Minibinder design against a Rhodospirillaceae antidote protein

The target was the antidote protein of a plasmid maintenance system from Rhodospirillaceae. Its site spanned helices and adjoining loops, where hydrophobic side chains lay among polar groups and accessible backbone.

Target sequence: MSAPDDKPHHPGETLARRFMEPNRLGINQLARALAVPPNRISAILSGQRSITADTALRLARFFDTTALYWMNLQARYDLALTQQVLGEELRTTLSTLKDHQRTPLDNSPVAETAPPPLSEQAP

The starting design was a 68-residue minibinder that met this site with two helices: SAIEELWKAYYKKLKEINKRWDARKAEMLANGEEVDEEEFDKEENEEFSDFNEEFMKELAALEAAAAQ

In silico complex, binder last:
């Protein structure tokens, strides 16, 4: 478990605080500049909508960033959020590739804490 | 600062508007009404536009006062 301790920050927070506020851009001005409806911008700022590749390309052009900058913010948020919800379950219920290859016909949990019997210890 | 508080109120209000329109659509669907998505979005975006216009006026006034 290596998820952050605090709640993850939606990329809308970065958009608002680091791009819109310093440039005095409200949702109408940004929506017009990106040629998208205002409710899409509002939903992103509220954390209700993801930044899609389409939106990332528009933001990148307007703010002179890479599109990957925006996609990375979204991906980091999605992973952090999902890790908080499913991380322990995934760790305990899914095998790694190596585990799968060692026991291809047996999906039973590995007995990780059982010591070998003394008769099986190597010289 | 007063400007910082104005931005905080802006985002809070945007969230409230989003929730109200989401709830309105959910209620319409629960009542068996068909939702004309284009007209619904048009009305929603008119409210966002009106609110944003008023916000930009308030922001400009507050910044002008702070500069004096």
């Amino acid at each position: 478990m290596s998820a952050p301790d605090d709640k993850p920050h939606h990329p809308g927070e970065t958009l608002a605080r680091r791009f819109m506020e310093p440039n005095r851009l409200g949702i109408n001005q940004l929506a017009r500049a990106l040629a998208v409806p205002p409710n899409r911008i509002s939903a992103i700022l509220s954390g209700q909508r993801s930044i899609t590749a389409d939106t990332a390309l528009r933001l990148a052009r307007f703010f002179d960033t890479t599109a990957l900058y925006w996609m990375n913010l979204q991906a980091r948020y999605d992973l952090a959020l999902t890790q908080q919800v499913l991380g322990e379950e995934l760790r305990t219920t899914l095998s790694t590739l190596k585990d799968h290859q060692r026991t291809p016909l047996d999906n039973s949990p590995v007995a990780e804490t059982a010591p070998p019997p003394l008769s099986e210890q190597a010289p | 600062s007063a400007i910082e508080e104005l931005w905080k109120a802006y985002y809070k209000k945007l969230k409230e508007i989003n929730k109200r329109w989401d709830a309105r659509k959910a209620e319409m669907l629960a009542n068996g009404e068909e939702v004309d998505e284009e007209e619904f979005d048009k009305e929603e975006n008119e409210e966002f536009s009106d609110f944003n216009e008023e916000f930009m006026k308030e922001l400009a006034a507050l910044e002008a006062a702070a500069a004096q």

Everything said here about binding traces back to a predicted interface: structures and outcomes alike were computed, not measured. Each mutant was made from, and compared with, the best design up to that point, called the incumbent. All changes were in the binder.

Mutant 1. I'd call Trp7Gln with Ser49Asp a heavy loser for predicted binding. In the incumbent, Trp7 on helix 1 lay against target Glu21, and Ser49 on helix 2 hydrogen-bonded to target Asn28. The mutant could not be placed reliably on the target. Losing the broad ring or adding a charge could each have been responsible, and neither change was kept.

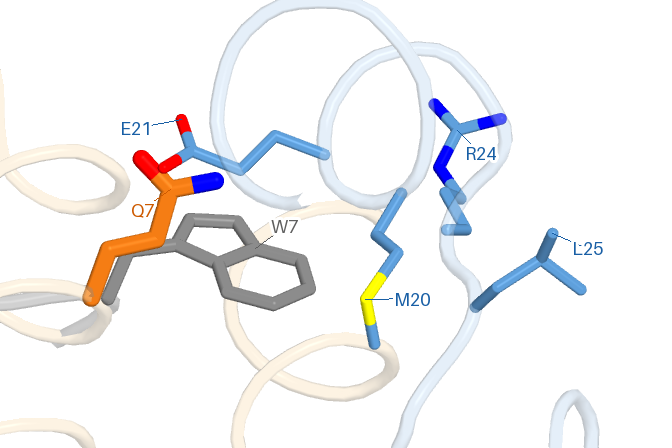
Trp7Gln overlaid on the incumbent's pose, with the old side chain gray, the new one orange, and target Met20, Glu21, Arg24 and Leu25 blue. In every panel, a dashed line is a polar contact in that particular model; the discussion ignores those that don't recur across predictions.

Mutant 2. The predicted binding verdict on Tyr11Lys with Glu44Asp: greatly worsened. Tyr11 on helix 1 had touched target Ala16 and hydrogen-bonded to target Glu21, while Glu44 on helix 2 had hydrogen-bonded to target Asn39. No dependable complex emerged. Lysine lacks the flat ring and aspartate has a shorter reach, so either contact could have suffered.

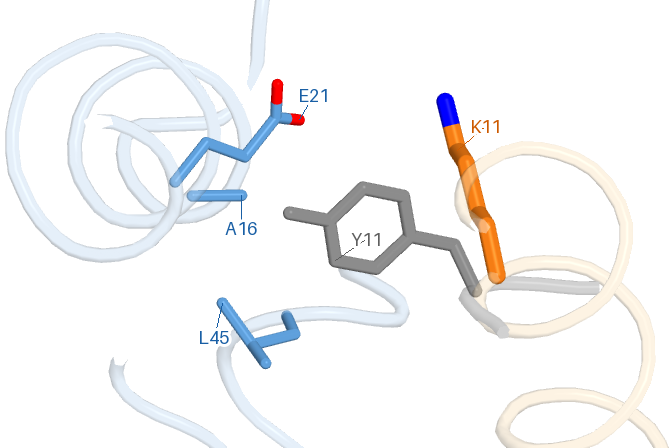
Tyr11Lys overlaid on the incumbent's pose, beside target Ala16, Glu21 and Leu45.

Mutant 3. Under Trp7Lys, predicted binding was far worse. Lysine might in principle have paired with target Glu21, where the tryptophan had rested, but the binder's placement became uncertain. This single change suggested that the position needed the ring's surface more than a complementary charge.

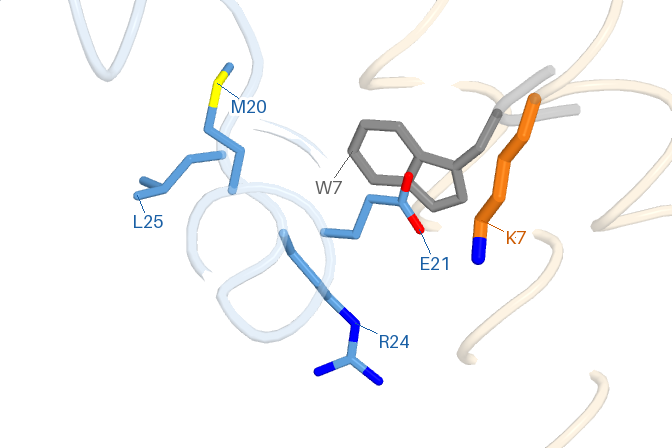
Trp7Lys overlaid on the incumbent's pose, near target Met20, Glu21, Arg24 and Leu25.

Mutant 4. I'd call Asn52Ser with Met56Arg a loser by a wide margin for modelled binding. On helix 2, Asn52 had fitted against target Gly26, Ile27 and Asn28, bonding to the Ile27 backbone, and Met56 had leaned on target Gln29. The mutant had no trustworthy bound arrangement. Serine may have been too short for the backbone bond, though the arginine could also have contributed.

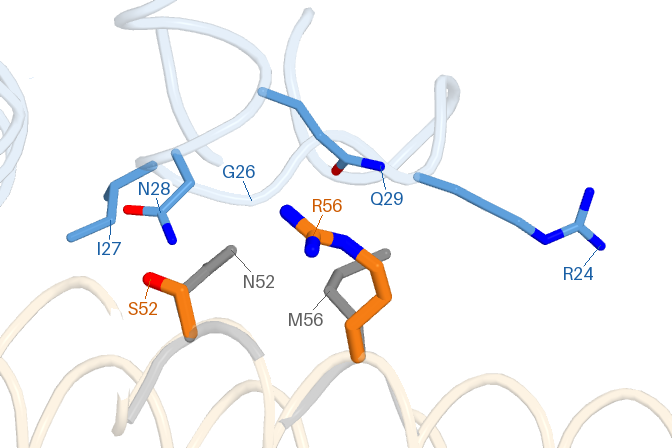
Asn52Ser and Met56Arg overlaid on the incumbent's pose, with target Arg24 and Gly26 through Gln29.

Mutant 5. The computed binding verdict on Tyr10Val with Met56Lys: much worsened. Tyr10 on helix 1 had hydrogen-bonded to the backbone of target Ile27, which a valine side chain cannot do, and lysine put a charge where methionine had met target Gln29. The resulting model was too uncertain to show new contacts or apportion the loss.

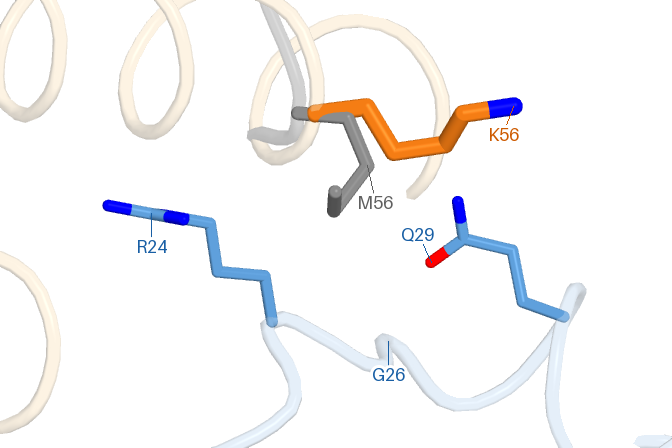
Met56Lys overlaid on the incumbent's pose, near target Arg24, Gly26 and Gln29.

Mutant 6. Under Leu14Met and Met56Val, binding was predicted to be far worse. Leu14 on helix 1 had made a hydrophobic contact with target Ile27, and Met56 had touched target Gln29. Both replacements were nonpolar, yet no convincing complex formed, so shape probably mattered at one or both positions.

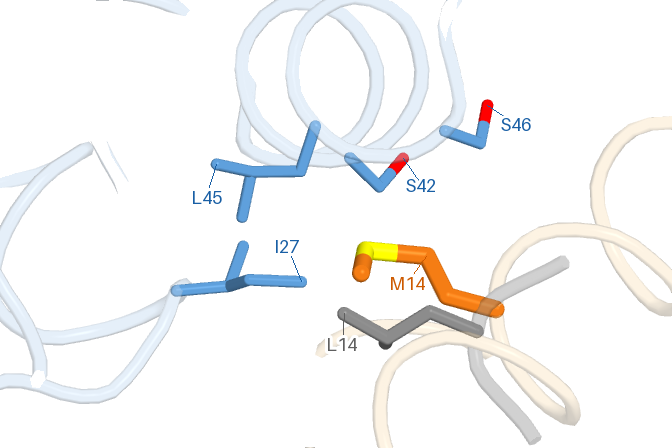
Leu14Met with target Ile27, Ser42, Leu45 and Ser46.

Mutant 7. I'd call Glu44Tyr a major loser for predicted binding. Glutamate had both rested against target Asn39 and hydrogen-bonded to it, whereas the tyrosine mutant found no clear position on the target. A rigid, bulky ring presumably could not meet that amide as the flexible carboxylate had. The starting design remained the incumbent.

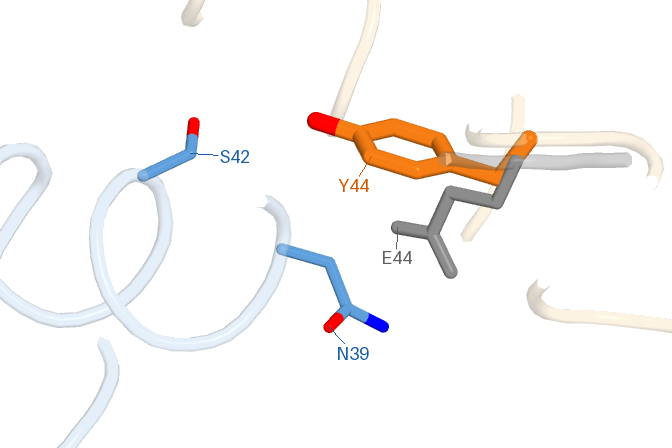
Glu44Tyr overlaid on the incumbent's pose, beside target Asn39 and Ser42.

Mutant 8. The predicted binding verdict on Asn18Ser with Asp22Asn: improved. On helix 1, Asn18 had hydrogen-bonded to target Ser42 and Ser46 and touched Gln48, while the smaller serine kept only a bond to Ser42. Asn22 hydrogen-bonded to target Gln48, which aspartate had merely grazed. Elsewhere, binder Trp7 reached target Arg24, and binder Tyr11 met target Leu45 and traded its bond to Glu21 for one to the Ala16 backbone. The helix may have seated better, though neither change could be credited alone. Both were carried forward in the new incumbent.

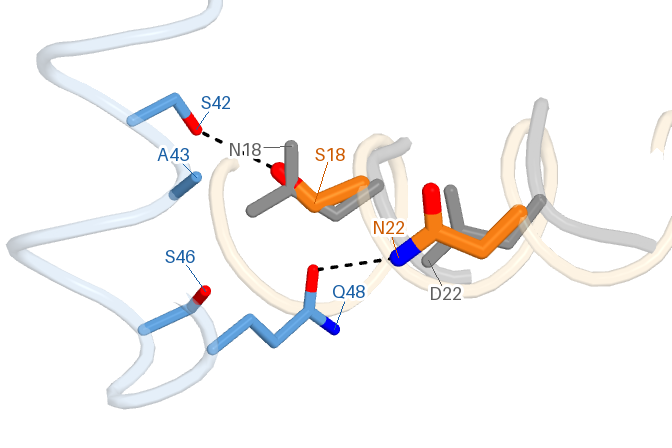
Asn18Ser and Asp22Asn with target Ser42, Ala43, Ser46 and Gln48.

Mutant 9. Under Glu44Asn, modelled binding was far worse. The shorter, neutral side chain only brushed target Asn39, giving up glutamate's hydrogen bond and close fit. Together with the tyrosine and aspartate mutants, this pointed to a need for glutamate's reach and perhaps its charge.

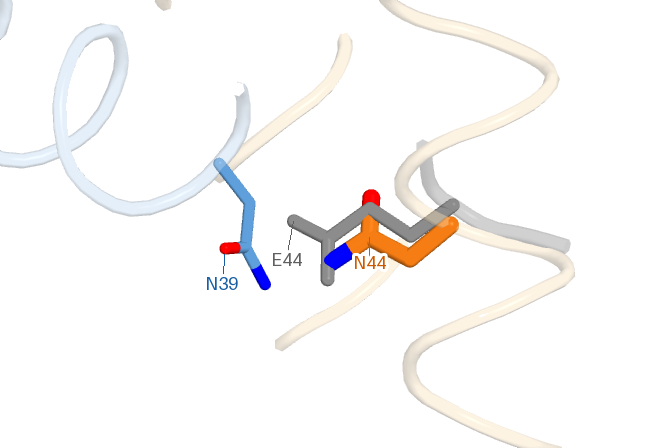
Glu44Asn beside target Asn39.

Mutant 10. I'd call Asp41Ser with Phe48His roughly neutral for predicted binding. Position 41 on helix 2 hardly reached target Asn39 with either side chain. His48 covered target Ile27, Asn39 and Ser42 as phenylalanine had, which suggested that a more polar ring could serve there. The changes were not kept.

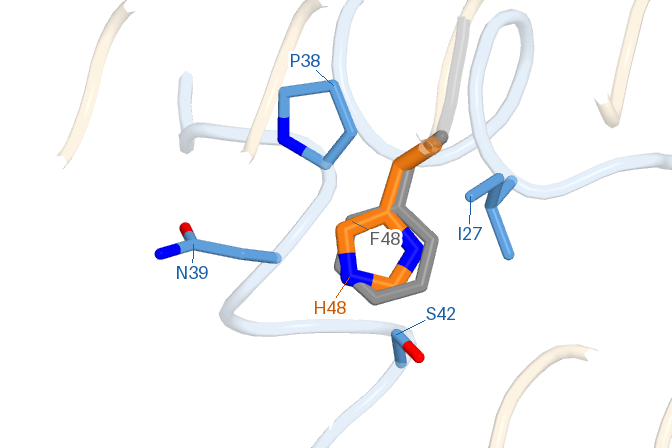
Phe48His with target Ile27, Pro38, Asn39 and Ser42.

Mutant 11. The computed binding verdict on Tyr10Arg: sharply worsened. Tyrosine had bonded to the backbone of target Ile27, and with arginine the complex was poorly defined. Arginine can donate hydrogen bonds too, but its flexible, charged chain apparently could not replace a hydroxyl held on a rigid ring.

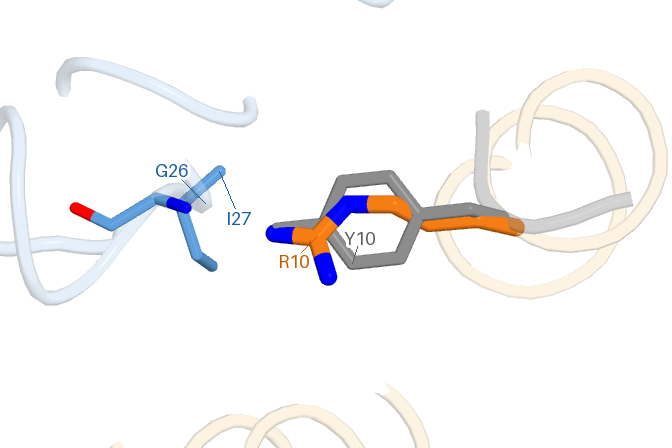
Tyr10Arg overlaid on the incumbent's pose, near target Gly26 and Ile27.

Mutant 12. Under Tyr10Phe, predicted binding was far worse. The ring stayed and only the hydroxyl was removed, yet the binder could no longer be positioned with any certainty. This was the most direct sign that the hydrogen bond to the target's Ile27 backbone anchored the interface.

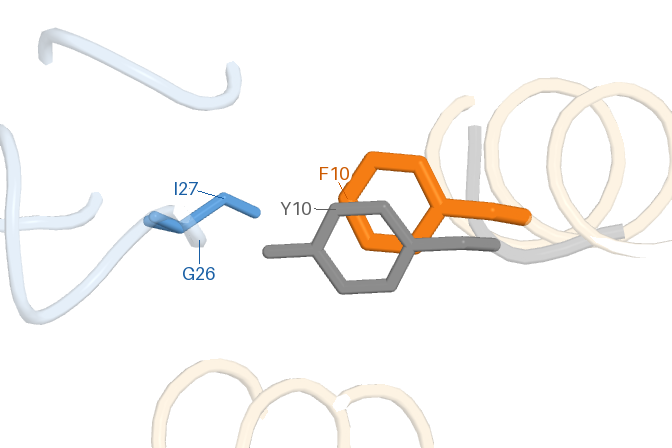
Tyr10Phe beside target Gly26 and Ile27.

Mutant 13. I'd call Ser18Asn with Asn45Asp a heavy loser for modelled binding. The restored Asn18 regained bonds to target Ser46 and the Ser42 backbone. On helix 2, Asp45 kept asparagine's contacts with target Pro38 and Asn39 and added a bond to the Asn39 side chain. These contacts did not explain the loss, although partly burying a new charge was one possible cost.

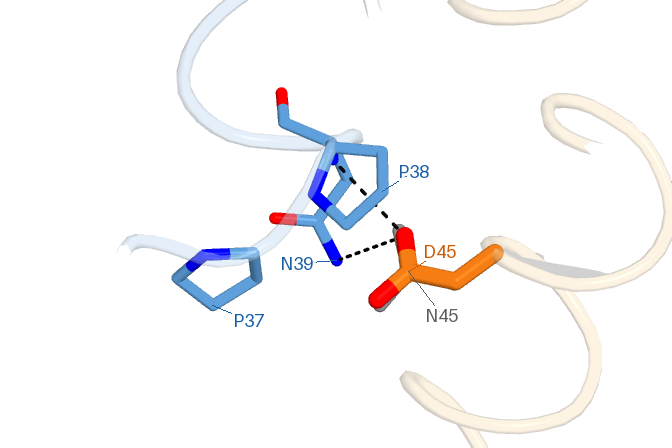
Asn45Asp with target Pro37, Pro38 and Asn39.

Mutant 14. The predicted binding verdict on Tyr11Arg with Met56Val: greatly worsened. Arg11 formed a salt bridge with target Glu21 but came close to the like charge of target Arg17, and it lost tyrosine's hold on Leu45 and the Ala16 backbone. Val56 made no consistent contact where methionine had met target Gln29. Repulsion, lost packing or both may have outweighed the salt bridge.

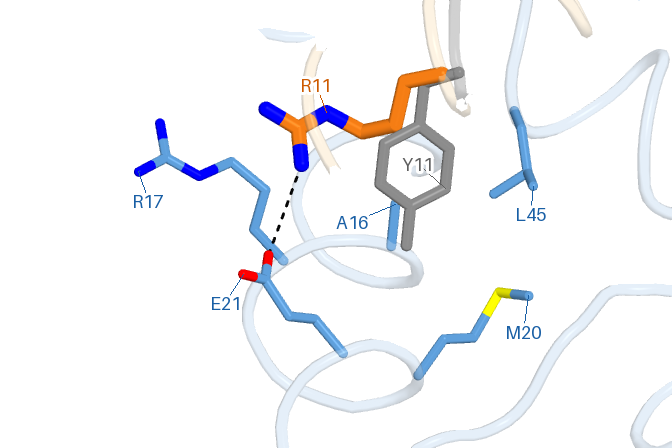
Tyr11Arg among target Ala16, Arg17, Met20, Glu21 and Leu45.

Mutant 15. Under Asn45Ala, binding was computed to be far worse. Asparagine had nestled against target Pro38 and Asn39 and bonded to the Asn39 backbone, and the alanine mutant gave no reliable complex. A methyl group offers less surface and no hydrogen bond, which probably accounted for the loss.

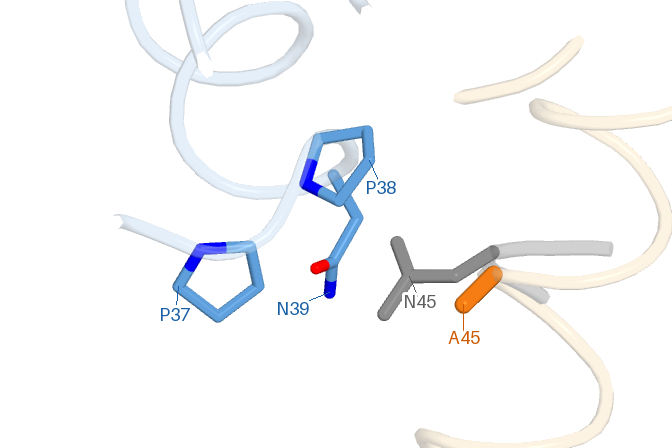
Asn45Ala with target Pro37, Pro38 and Asn39.

Mutant 16. I'd call Lys19Thr about neutral for predicted binding. On helix 1, threonine hydrogen-bonded to target Gln48, which lysine had scarcely reached. The new bond may have done little more than replace one to water, and the change was not kept.

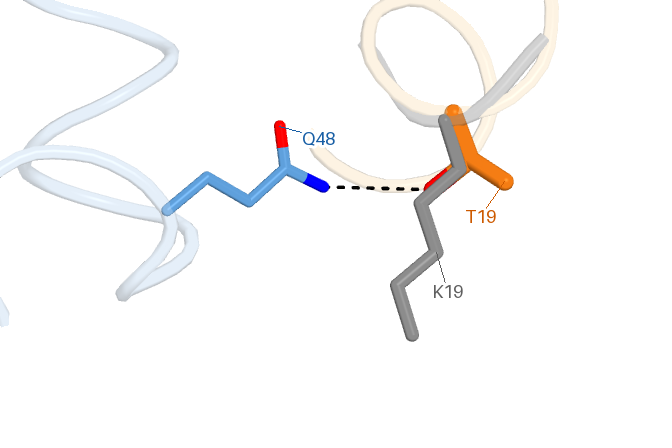
Lys19Thr beside target Gln48.

Mutant 17. The modelled binding verdict on Asn52Asp: improved. Aspartate preserved the fit against target Gly26, Ile27 and Asn28 and the bond to the Ile27 backbone. It gave up a bond to target Gln29 and gained bonds to the backbone and side chain of Asn28. A carboxylate accepts hydrogen bonds at both oxygens, which likely suited the NH groups where the target's loop entered a helix. This mutant became the incumbent.

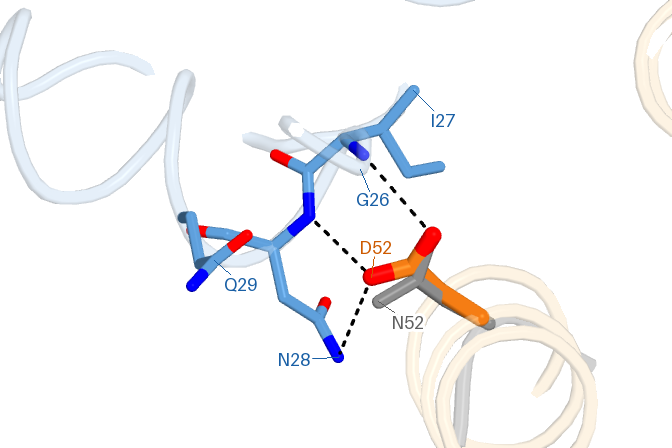
Asn52Asp with target Gly26, Ile27, Asn28 and Gln29.

Mutant 18. Under Tyr11Phe, predicted binding was better. The residue lost its bond to the target's Ala16 backbone and its contact with Glu21, but stayed against Ala16 and Leu45 and newly met Met20. Elsewhere, binder Phe48 lost touch with target Ile27. The nonpolar patch facing position 11 seemed to prefer a plain ring, in contrast to position 10. The change was carried forward.

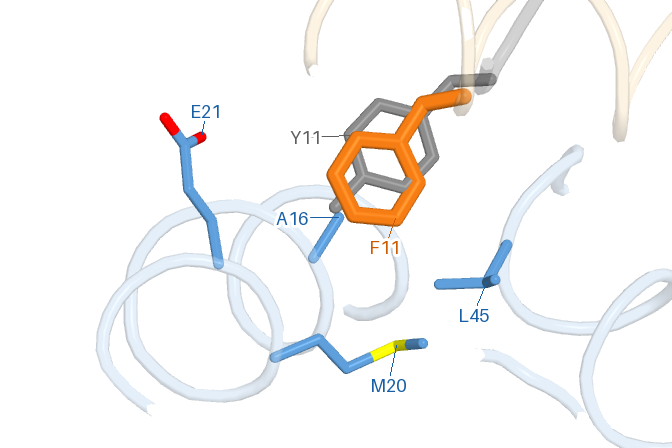
Tyr11Phe among target Ala16, Met20, Glu21 and Leu45.

Mutant 19. I'd call Leu14Phe with Leu59Glu a major loser for predicted binding. Leu14 had touched target Ile27 and bonded through its own backbone to target Ser42, while Leu59 on helix 2 had lain along target Arg24. No credible bound arrangement emerged. The larger ring may have crowded the interface, or glutamate may have been a poor substitute for leucine's nonpolar surface. Neither change was kept.

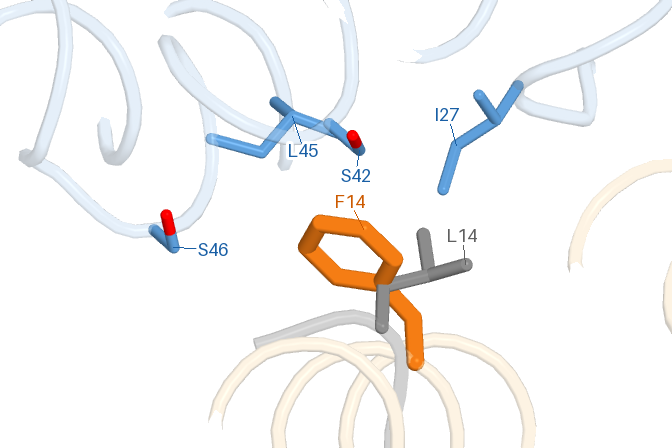
Leu14Phe with target Ile27, Ser42, Leu45 and Ser46.

The best design overall was mutant 18, which carried Tyr11Phe, Asn18Ser, Asp22Asn and Asn52Asp. It was predicted to bind far better than the starting design, and its interface was modelled with confidence.

Final sequence: SAIEELWKAYFKKLKEISKRWNARKAEMLANGEEVDEEEFDKEENEEFSDFDEEFMKELAALEAAAAQ

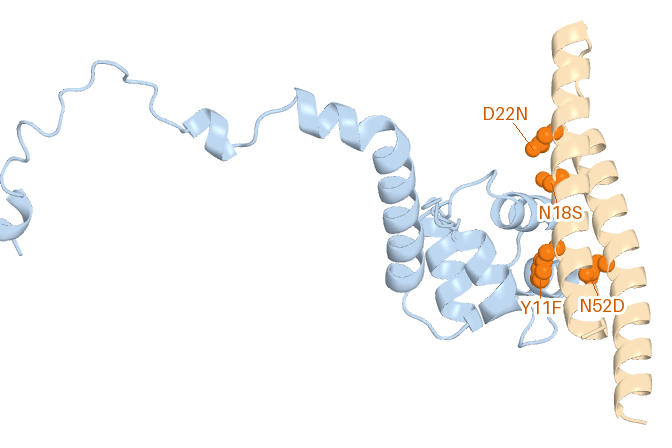
The whole final complex, with the target pale blue, the binder pale orange, and side chains that differ from the start as orange spheres.

On binder helix 1, the predictions favored tryptophan at 7 against target Glu21, Arg24 and Leu25, tyrosine at 10 with its hydroxyl on the Ile27 backbone, and phenylalanine at 11 against Ala16, Met20 and Leu45. Binder Ser18 and Asn22 were favored as a pair, and both bonded to target Gln48 in the final model.

On helix 2, they favored closely fitted polar groups: glutamate at 44 and asparagine at 45 for target Asn39, and aspartate at 52 for target Ile27 and Asn28. Position 48 appeared to accept either phenylalanine or histidine. Binder Leu14 on target Ile27, Ser49 on Asn28, and Leu59 and Glu63 on Arg24 also belonged to the interface, though none was tested alone.

The predictions disfavored trading the aromatic residues of helix 1 for lysine or arginine, removing the Tyr10 hydroxyl, and trimming the side chain at 44 or 45. An added hydrogen bond or salt bridge did not by itself ensure better predicted binding. The gains came from modest changes that preserved the main anchors and appeared to refine the local fit.